Researcher: The target is a bacterial PEGA domain-containing protein: MRIEITPKEPMHLRVRYNGKIIWDETLEPGKHDIEVEHPKTCGTAELSLVEDDDSEFPIASAEYGDCKCDGGHTA

The starting antibody Fv, numbered sequentially along each chain, is: VH: EVQLQQSGPELVKPGASVKVSCKASGYTIARYTMYWVKQSHGKSLEWIGYIFDLFDLTSYNQKFKGKATLTVDKSSSTAFMHLNSLTSEDSAVYYCARSADGEHNVMGYWGQGTSVTVSS VL: DIVLTQSPASLAVSLGQRATISCKASQSVYLNGTNRFNWYQQKPGQPPKLLIYAASNLASAIPARFSGSGSGTDFTLNIHPVQEEDAATYYCQQYYLNQFTFGGGTKLEIK

Folding the sequences together gives this model.
């Protein structure tokens, strides 16, 4: 998952891939361009803001691979 | 208390532009996602886009890319939506909405709406 | 885009009875343990008002006679007992992958 954001204060961010945490960082203020590595399995990555109480608020998502059979003949 | 006060009704000619304002009070405007929603007469609601100023992040419904531009002015605590090249199809009520407390993807607080009428 | 289809388009319910409103999504809106799905109420001349978030969570200050259920593609809003002030149009809304769409609305009238 490629993340292009410019936090204006220190921000705790988390990426889950199919529900599993694969990246969890606090970004300092300024421009960031980050490539988050994910498993080769098909799935959905979700970037969330993490608050002080560890609650998560989704701010971006991306799909990887073809997890659907849209006439394409998977599972 | 969270309040969103939108600018007054607009009557404009085709081809013109309009800038709708949404003044926020009771919270720091940059810390919460601001949504913009269109409601045409007798029709459902359409999401236009959102701005999350804390990340310098904007996102648009593909239908409104090139039509709408979203900005925030922190010094006046005001969000803006600029609509260009207006046609009769842009005649609608436009809402700003802030994310709910603890739920950034849920439209929890709504402005009163701004009527935009495009007539020749 | 995920299309939300509401049914019925309108209904009339007697005071004190149950109103049941359905919303079907063209694909699942479930992601990472959460149904990305909300319900709103709109009375004439007013902005929409949040009723239910994440399919089944009651929003602040909303009476317990409102409830939401369902998962994935099929969602239901229930109002029981229906009161006079519940006459409004109800909209479902989804936000899967940060793309937001609304249902066509369901108008509730009190007999």
């Amino acid at each position: 998952m490629r993340i292009e954001i410019t936090p204006k204060e220190p921000m705790h961010l988390r990426v889950r891939y199919n529900g599993k945490i694969i990246w969890d960082e606090t970004l300092e203020p300024g421009k960031h361009d980050i490539e988050v590595e994910h498993p080769k399995t098909c799935g959905t990555a979700e970037l969330s803001l993490v608050e002080d109480d560890d609650s998560e608020f989704p701010i971006a998502s991306a799909e990887y691979g073809d997890c659907k059979c849209d006439g394409g003949h998977t599972a | 208390e969270v309040q969103l006060q939108q600018s007054g009704p607009e009557l404009v000619k085709p081809g013109a532009s309009v800038k709708v304002s949404c003044k926020a009070s009771g919270y720091t405007i940059a810390r919460y996602t601001m949504y913009w929603v269109k409601q045409s007469h007798g029709k459902s609601l359409e999401w236009i886009g959102y701005i999350f100023d804390l990340f310098d992040l904007t996102s648009y419904n593909q239908k409104f890319k090139g039509k709408a531009t979203l900005t925030v002015d922190k010094s006046s605590s005001t969000a803006f939506m600029h609509l260009n090249s207006l046609t009769s199809e842009d005649s609608a009520v436009y809402y700003c909405a802030r994310s709910a407390d603890g739920e950034h993807n849920v439209m929890g607080y709504w402005g009163q709406g701004t009527s935009v009428t495009v007539s020749s | 885009d995920i299309v939300l289809t509401q049914s019925p388009a309108s209904l009339a319910v007697s005071l004190g009875q149950r109103a049941t409103i359905s919303c079907k999504a063209s694909q699942s809106v479930y992601l990472n343990g959460t149904n990305r799905f909300n319900w709103y109420q709109q009375k004439p001349g007013q902005p929409p008002k949040l009723l239910i978030y994440a399919a089944s969570n009651l929003a602040s200050a909303i009476p317990a006679r409102f409830s939401g259920s369902g998962s994935g593609t099929d969602f239901t809003l229930n109002i029981h007992p229906v009161q006079e002030e519940d006459a409004a149009t109800y909209y479902c809304q989804q936000y899967y992958l940060n793309q937001f769409t609304f249902g066509g609305g369901t108008k509730l009238e009190i007999k």

Modeller: All structures and binding effects here are computed rather than measured.

Researcher: What do VH Leu54→Ile and Gly102→Arg do?

Modeller: The modelled interaction gets stronger, and this candidate becomes the working design. VH Leu54 rests against target Glu9; isoleucine keeps that contact, reaches target Met11 and forms a backbone-to-backbone hydrogen bond with target Lys8. VH Arg102, like the glycine, has no stable partner, and VL Asn98 loses its bond to the target Ile59 backbone. Better packing may help, but neither edit is tested alone.

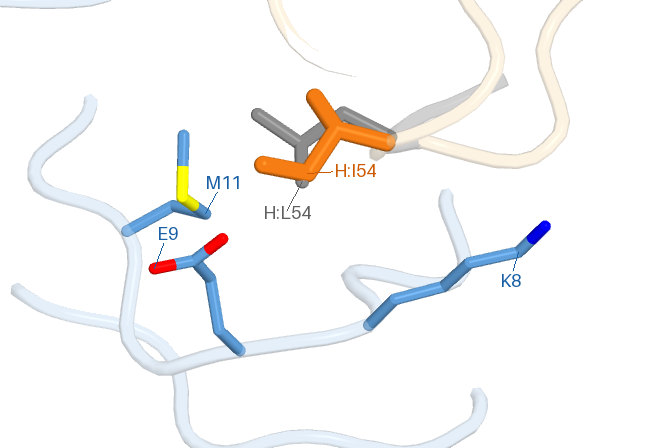
VH Leu54→Ile beside target Lys8, Glu9 and Met11, with the old side chain gray, the new one orange and target residues blue. These views use one predicted model apiece and draw its polar contacts as dashes; a bond that most other predictions lack is treated as absent in the text.

Researcher: What about VH Arg31→Gly and Tyr35→Arg with VL Leu97→Lys?

Modeller: The modelled interaction is much weaker, with no reliable placement of the binder. Glycine cannot make VH Arg31's salt bridge to target Glu9, and lysine puts a charge where VL Leu97 lies against target Ser61 and Glu63. VH Tyr35 has no consistent contact to lose. Any of the three could be responsible.

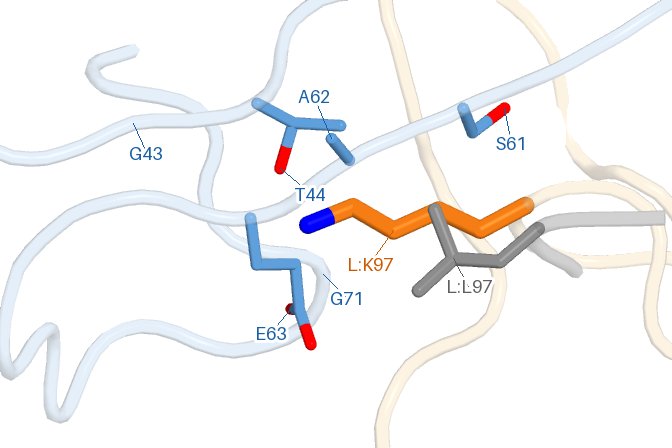
VL Leu97→Lys, overlaid on the earlier design's pose, near target Thr44, Ser61 and Glu63.

Researcher: And VH Arg31→Asp and Phe55→Ile with VL Tyr96→Phe?

Modeller: They weaken the modelled interaction. VH Asp31 faces target Glu9 with a like charge instead of a salt bridge. VH Phe55 covers a hydrophobic patch of target Ile5, Pro7, Met11, Leu13, Leu49 and Ile59, of which the smaller isoleucine reaches only Ile5, Met11 and Ile59. VL Phe96 lacks the hydroxyl that bonds to target Glu63. Each change plausibly costs something.

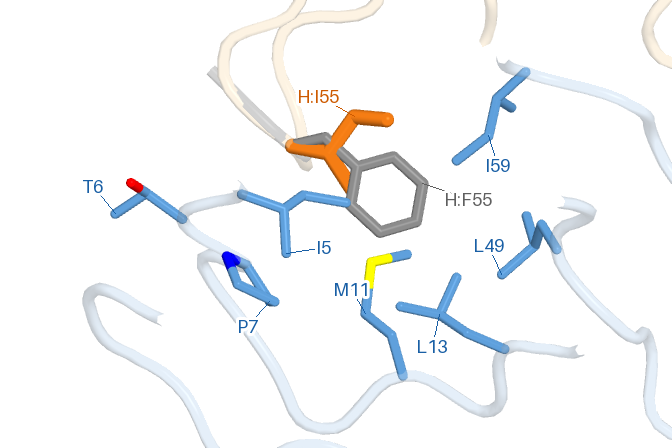
VH Phe55→Ile among target Ile5, Pro7, Met11, Leu13, Leu49 and Ile59.

Researcher: How do VH Glu103→Ser and Asn105→Pro fare?

Modeller: This pair strengthens the modelled interaction and joins the working design. VH Ser103 hydrogen-bonds to target Ser55, where glutamate has no lasting contact. VH Pro105 trades asparagine's bond to the target Pro58 backbone for packing against target Phe57 and Pro58. VH Arg102 now forms a salt bridge with target Glu51, and VH Ser99 meets target Phe57 as VH His104 withdraws. CDR-H3 seems to settle differently, perhaps helped by proline's rigidity.

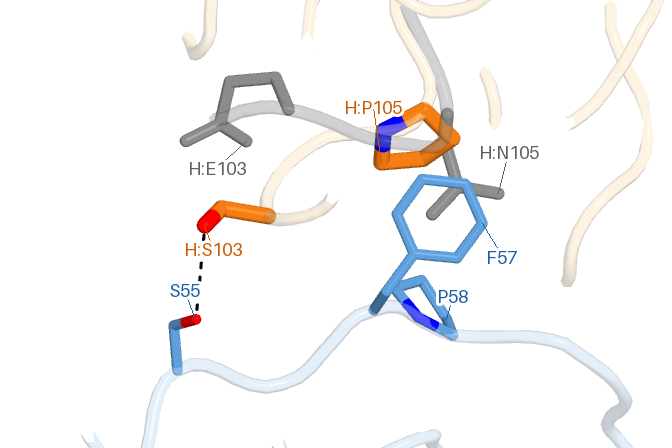
VH Asn105→Pro and Glu103→Ser with target Ser55, Phe57 and Pro58.

Researcher: What follows from VH Tyr35→Lys and Ile54→Thr?

Modeller: A much weaker modelled interaction. VH Thr54 retains the backbone bond to target Lys8 and contact with Glu9, but loses Met11. VH Tyr35 grazes target Phe57, whereas lysine finds no partner. VH Phe55 also leaves target Leu13, and VH Ser99 leaves target Phe57. The more polar side chains may loosen hydrophobic packing.

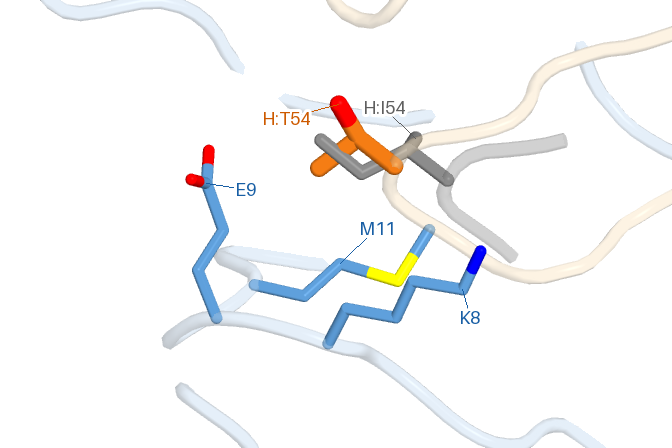
VH Ile54→Thr next to target Lys8, Glu9 and Met11.

Researcher: Suppose the edits are VH Tyr50→Trp, Phe55→Gln and Leu57→Glu.

Modeller: The modelled interaction weakens sharply, and the pose is too uncertain to read. In the working design, VH Tyr50 bonds to the target Ile59 backbone, VH Leu57 brushes that residue, and VH Phe55 covers the hydrophobic patch. An amide and a carboxylate probably suit that surface poorly, though tryptophan's bulk may also matter.

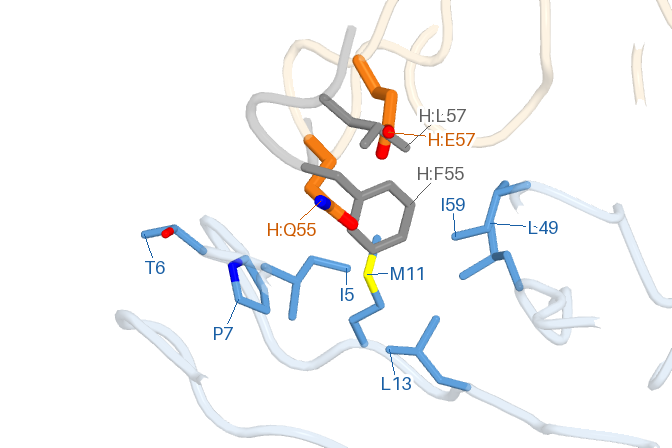
VH Phe55→Gln and Leu57→Glu with target residues including Met11, Leu49 and Ile59.

Researcher: What happens with VH Leu57→Gln and Ser103→Pro?

Modeller: The modelled interaction gets far weaker. VH Gln57 turns a light touch on target Ile59 into a hydrogen bond to its backbone, and VL Asn98 bonds there too. However, VH Pro103 only rests against target Ser55, without serine's hydrogen bond, and VH Phe52 loses target Leu49. The new bonds apparently do not compensate.

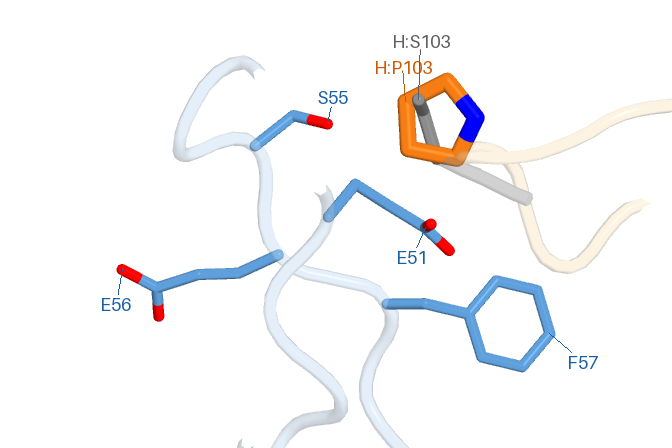
VH Ser103→Pro near target Glu51, Ser55, Glu56 and Phe57.

Researcher: And VH Arg102→Pro with VL Tyr96→Phe?

Modeller: This candidate has a much weaker modelled interaction and no dependable pose. Proline cannot reproduce VH Arg102's packing and salt bridge with target Glu51, and it restricts the loop backbone. VL Tyr96 only skims target Thr44 and Glu63 at this stage, so the VH edit is the likelier cause, though it is not isolated.

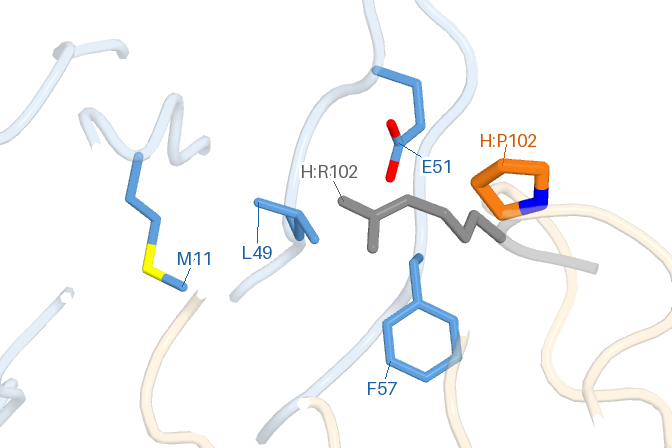
VH Arg102→Pro with target Met11, Leu49, Glu51 and Phe57.

Researcher: How about VH Arg31→Tyr and Ile54→Leu?

Modeller: The modelled interaction comes out weaker. VH Tyr31 lies against target Glu9 but cannot pair with its charge. VH Leu54 keeps isoleucine's contacts with target Lys8, Glu9 and Met11, which points toward the missing salt bridge as the cost. Elsewhere, VH Leu57 gains packing with target Ile59, while VL Leu31 loses target Thr44.

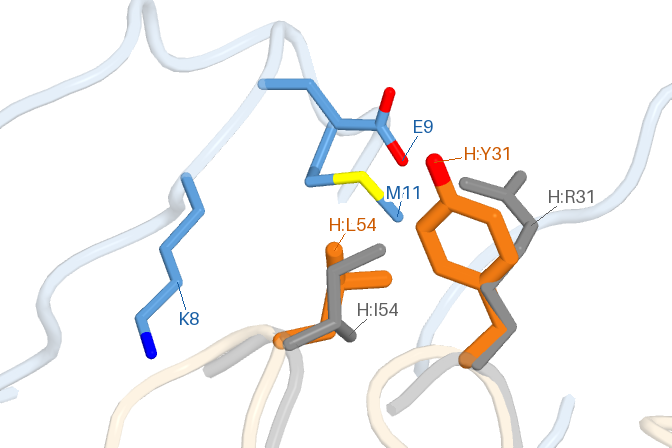
VH Ile54→Leu and Arg31→Tyr beside target Lys8, Glu9 and Met11.

Researcher: What comes of VH Phe52→Trp and Asp101→Arg with VL Asn32→Thr?

Modeller: They greatly weaken the modelled interaction. VH Trp52 holds target Leu49 and Phe57 but loses Ile59. VH residue 101 shifts its glancing contact from target Phe57 to target Asp53. VL Thr32 touches target Arg16, giving up hydrogen bonds to target Glu46 and the Gly19 backbone. Although VH Leu57 and VL Asn98 gain contacts with target Ile59, VH Asp53 loses its backbone bond to target Lys8, and VH Phe55 loses target Ile5 and Leu13. The larger ring may displace CDR-H2.

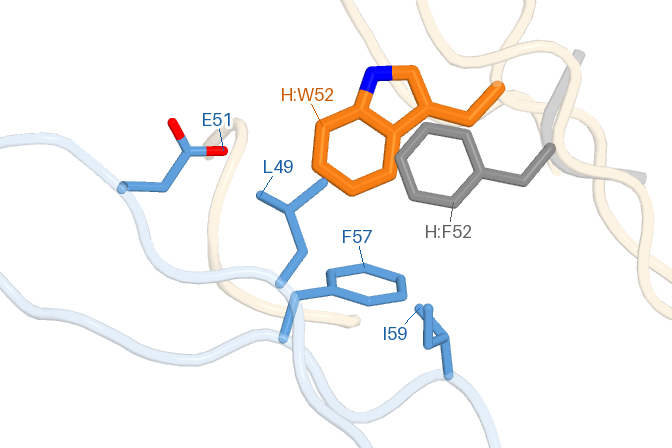
VH Phe52→Trp among target Leu49, Glu51, Phe57 and Ile59.

Researcher: And VH Thr33→Val, Tyr50→Phe and Phe55→Met?

Modeller: The modelled interaction becomes stronger, so the working design takes all three. VH Val33, with a methyl replacing threonine's hydroxyl, sits against target Phe57 rather than grazing it. VH Met55 covers less of the hydrophobic patch, keeping target Met11 and Ile59, but adds a backbone-to-backbone bond with target Thr6. VH Phe50 gives up the bond to target Ile59, and VH Phe52 leaves target Phe57, while VH Leu57 gains target Ile59 and VL Asn98 gains target Ala60. Methionine's flexibility may allow a better overall fit, but the credit belongs to the set.

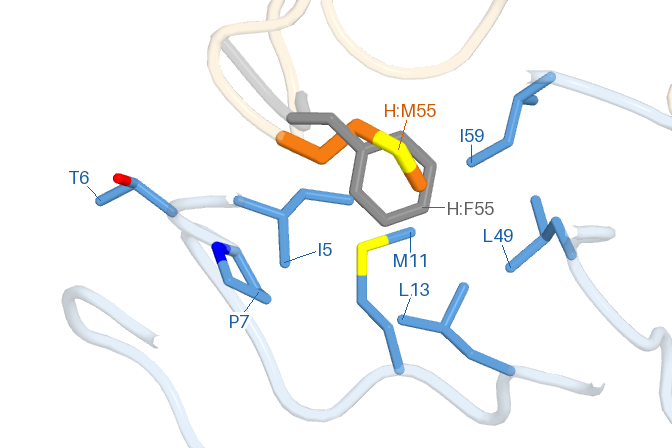
VH Phe55→Met with target residues including Thr6, Met11 and Ile59.

Researcher: What do VH Val33→Trp and VL Tyr96→Asn give?

Modeller: A far weaker modelled interaction. VH Trp33 keeps target Phe57 and adds Ile59, but VH Phe52 loses target Ile59, VH Met55 loses its bond to target Thr6, and VH Ser99 loses target Phe57. Neither residue at VL 96 has a stable contact here. Tryptophan probably crowds its neighbours.

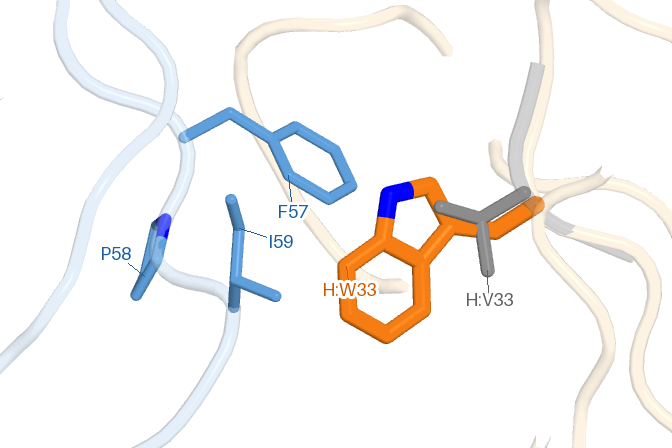
VH Val33→Trp by target Phe57, Pro58 and Ile59.

Researcher: How does the candidate with VH Asp53→Asn and Pro105→Arg do?

Modeller: Its modelled interaction is much weaker. VH Asn53 hydrogen-bonds to target Lys8 but forfeits the salt bridge. VH Arg105 gains one with target Glu51 and keeps target Phe57, yet loses Pro58. VH Phe52, Ser99 and Ser103 lose target Ile59, Phe57 and Ser55, respectively. These losses appear to outweigh the gains, which include VL Asn32 touching target Arg16 and VL Asn98 bonding to target Ile59.

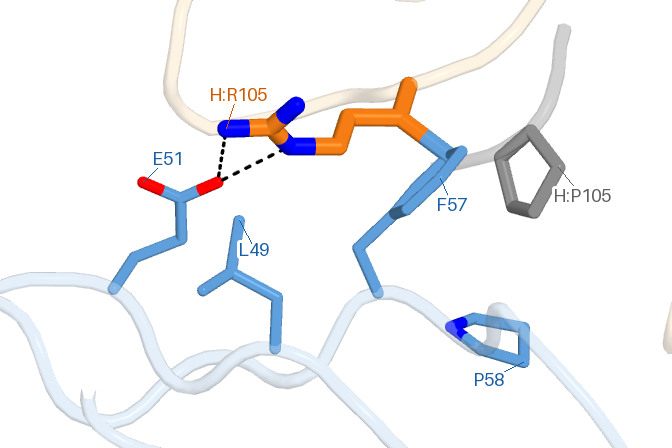
VH Pro105→Arg near target Leu49, Glu51, Phe57 and Pro58.

Researcher: What about VH Arg31→Lys, Arg102→Gly and Ser103→Glu?

Modeller: Together they make the modelled interaction weaker. VH Lys31 hardly reaches target Glu9, suggesting that positive charge alone does not secure arginine's salt bridge. VH Gly102 loses the bridge to target Glu51 and merely brushes target Phe57. VH Glu103 still bonds to target Ser55 but brings negative charge close to target Asp53. VL Asn98 also leaves target Pro58 and Ala60.

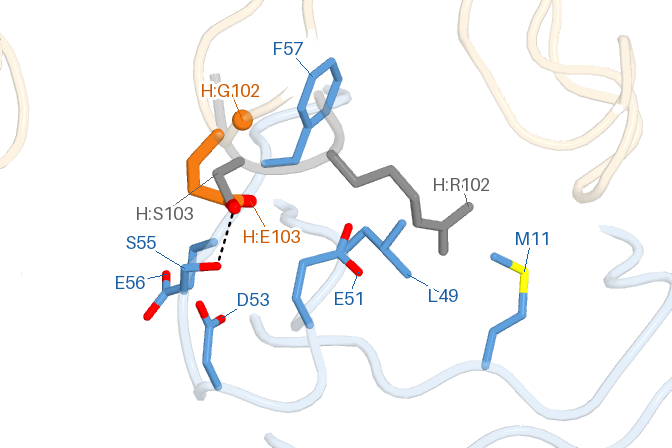
VH Ser103→Glu and Arg102→Gly with target Glu51, Asp53, Ser55 and Phe57.

Researcher: And VH Asp101→Phe and His104→Lys with VL Arg36→Gln?

Modeller: The modelled interaction weakens greatly, leaving no trustworthy pose. Both original VH residues only skim target Phe57, whereas VL Arg36 makes a salt bridge with target Glu46 that neutral glutamine cannot. That loss is a plausible cause, although the VH edits could also disturb CDR-H3.

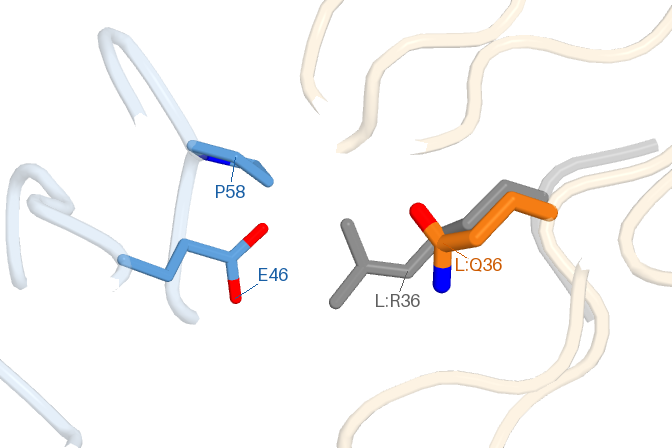
VL Arg36→Gln with target Glu46 and Pro58.

Researcher: What is the effect of VH Val33→Ser and Tyr35→Ile?

Modeller: The modelled interaction is far weaker. VH Val33 packs against target Phe57 and VH Tyr35 lightly touches it, but neither replacement holds a target contact. VH Ser99 also loses that ring, VH Ser103 its bond to target Ser55, and VL Asn98 its contact with target Pro58. The packing around target Phe57 seems to come apart.

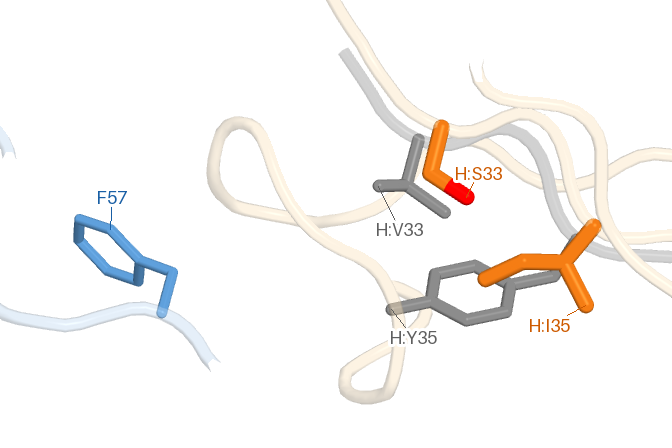
VH Val33→Ser and Tyr35→Ile beside target Phe57.

Researcher: Which design is best overall?

Modeller: The working design carrying VH Thr33→Val, Tyr50→Phe, Leu54→Ile, Phe55→Met, Gly102→Arg, Glu103→Ser and Asn105→Pro, with VL unchanged. Its modelled interaction is far stronger than the starting design's, and its interface is predicted with confidence.

Its sequence is: VH: EVQLQQSGPELVKPGASVKVSCKASGYTIARYVMYWVKQSHGKSLEWIGFIFDIMDLTSYNQKFKGKATLTVDKSSSTAFMHLNSLTSEDSAVYYCARSADRSHPVMGYWGQGTSVTVSS VL: DIVLTQSPASLAVSLGQRATISCKASQSVYLNGTNRFNWYQQKPGQPPKLLIYAASNLASAIPARFSGSGSGTDFTLNIHPVQEEDAATYYCQQYYLNQFTFGGGTKLEIK

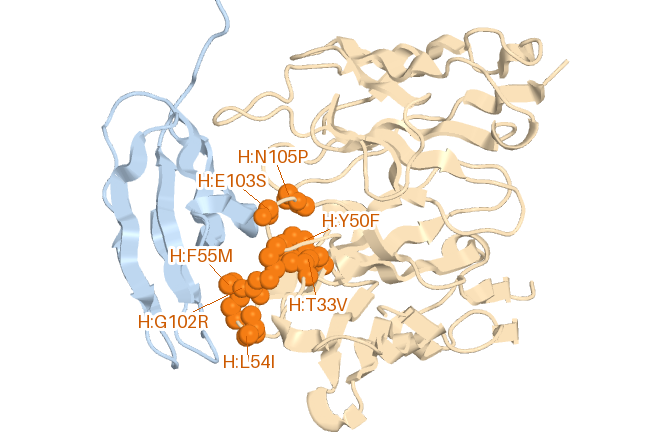
The whole final complex, with the target pale blue, the binder pale orange and side chains that differ from the start as orange spheres.

Researcher: So what does this target want from a binder?

Modeller: Since the edits come in groups, individual preferences are inferences. The predictions favor complementary charges: VH Arg31 for target Glu9, VH Asp53 for target Lys8, VH Arg102 for target Glu51 and VL Arg36 for target Glu46.

Against the target's hydrophobic Met11, Leu49, Phe57, Pro58 and Ile59, they favor well-fitting nonpolar side chains: VH Val33, Phe52, Ile54, Met55, Leu57 and Pro105, with backbone bonds from VH Ile54 and Met55 to target Lys8 and Thr6. Small polar side chains supply hydrogen bonds, from VH Ser103 to target Ser55, VL Asn32 to target Gly19 and Glu46, and VL Asn98 to target Ser61, where VL Leu97 also packs.

The predictions disfavor acids facing target Glu9 or Asp53, tryptophan at VH 33 or 52, proline at VH 102 or 103, and polar replacements on the hydrophobic surface, even ones that add a hydrogen bond or salt bridge.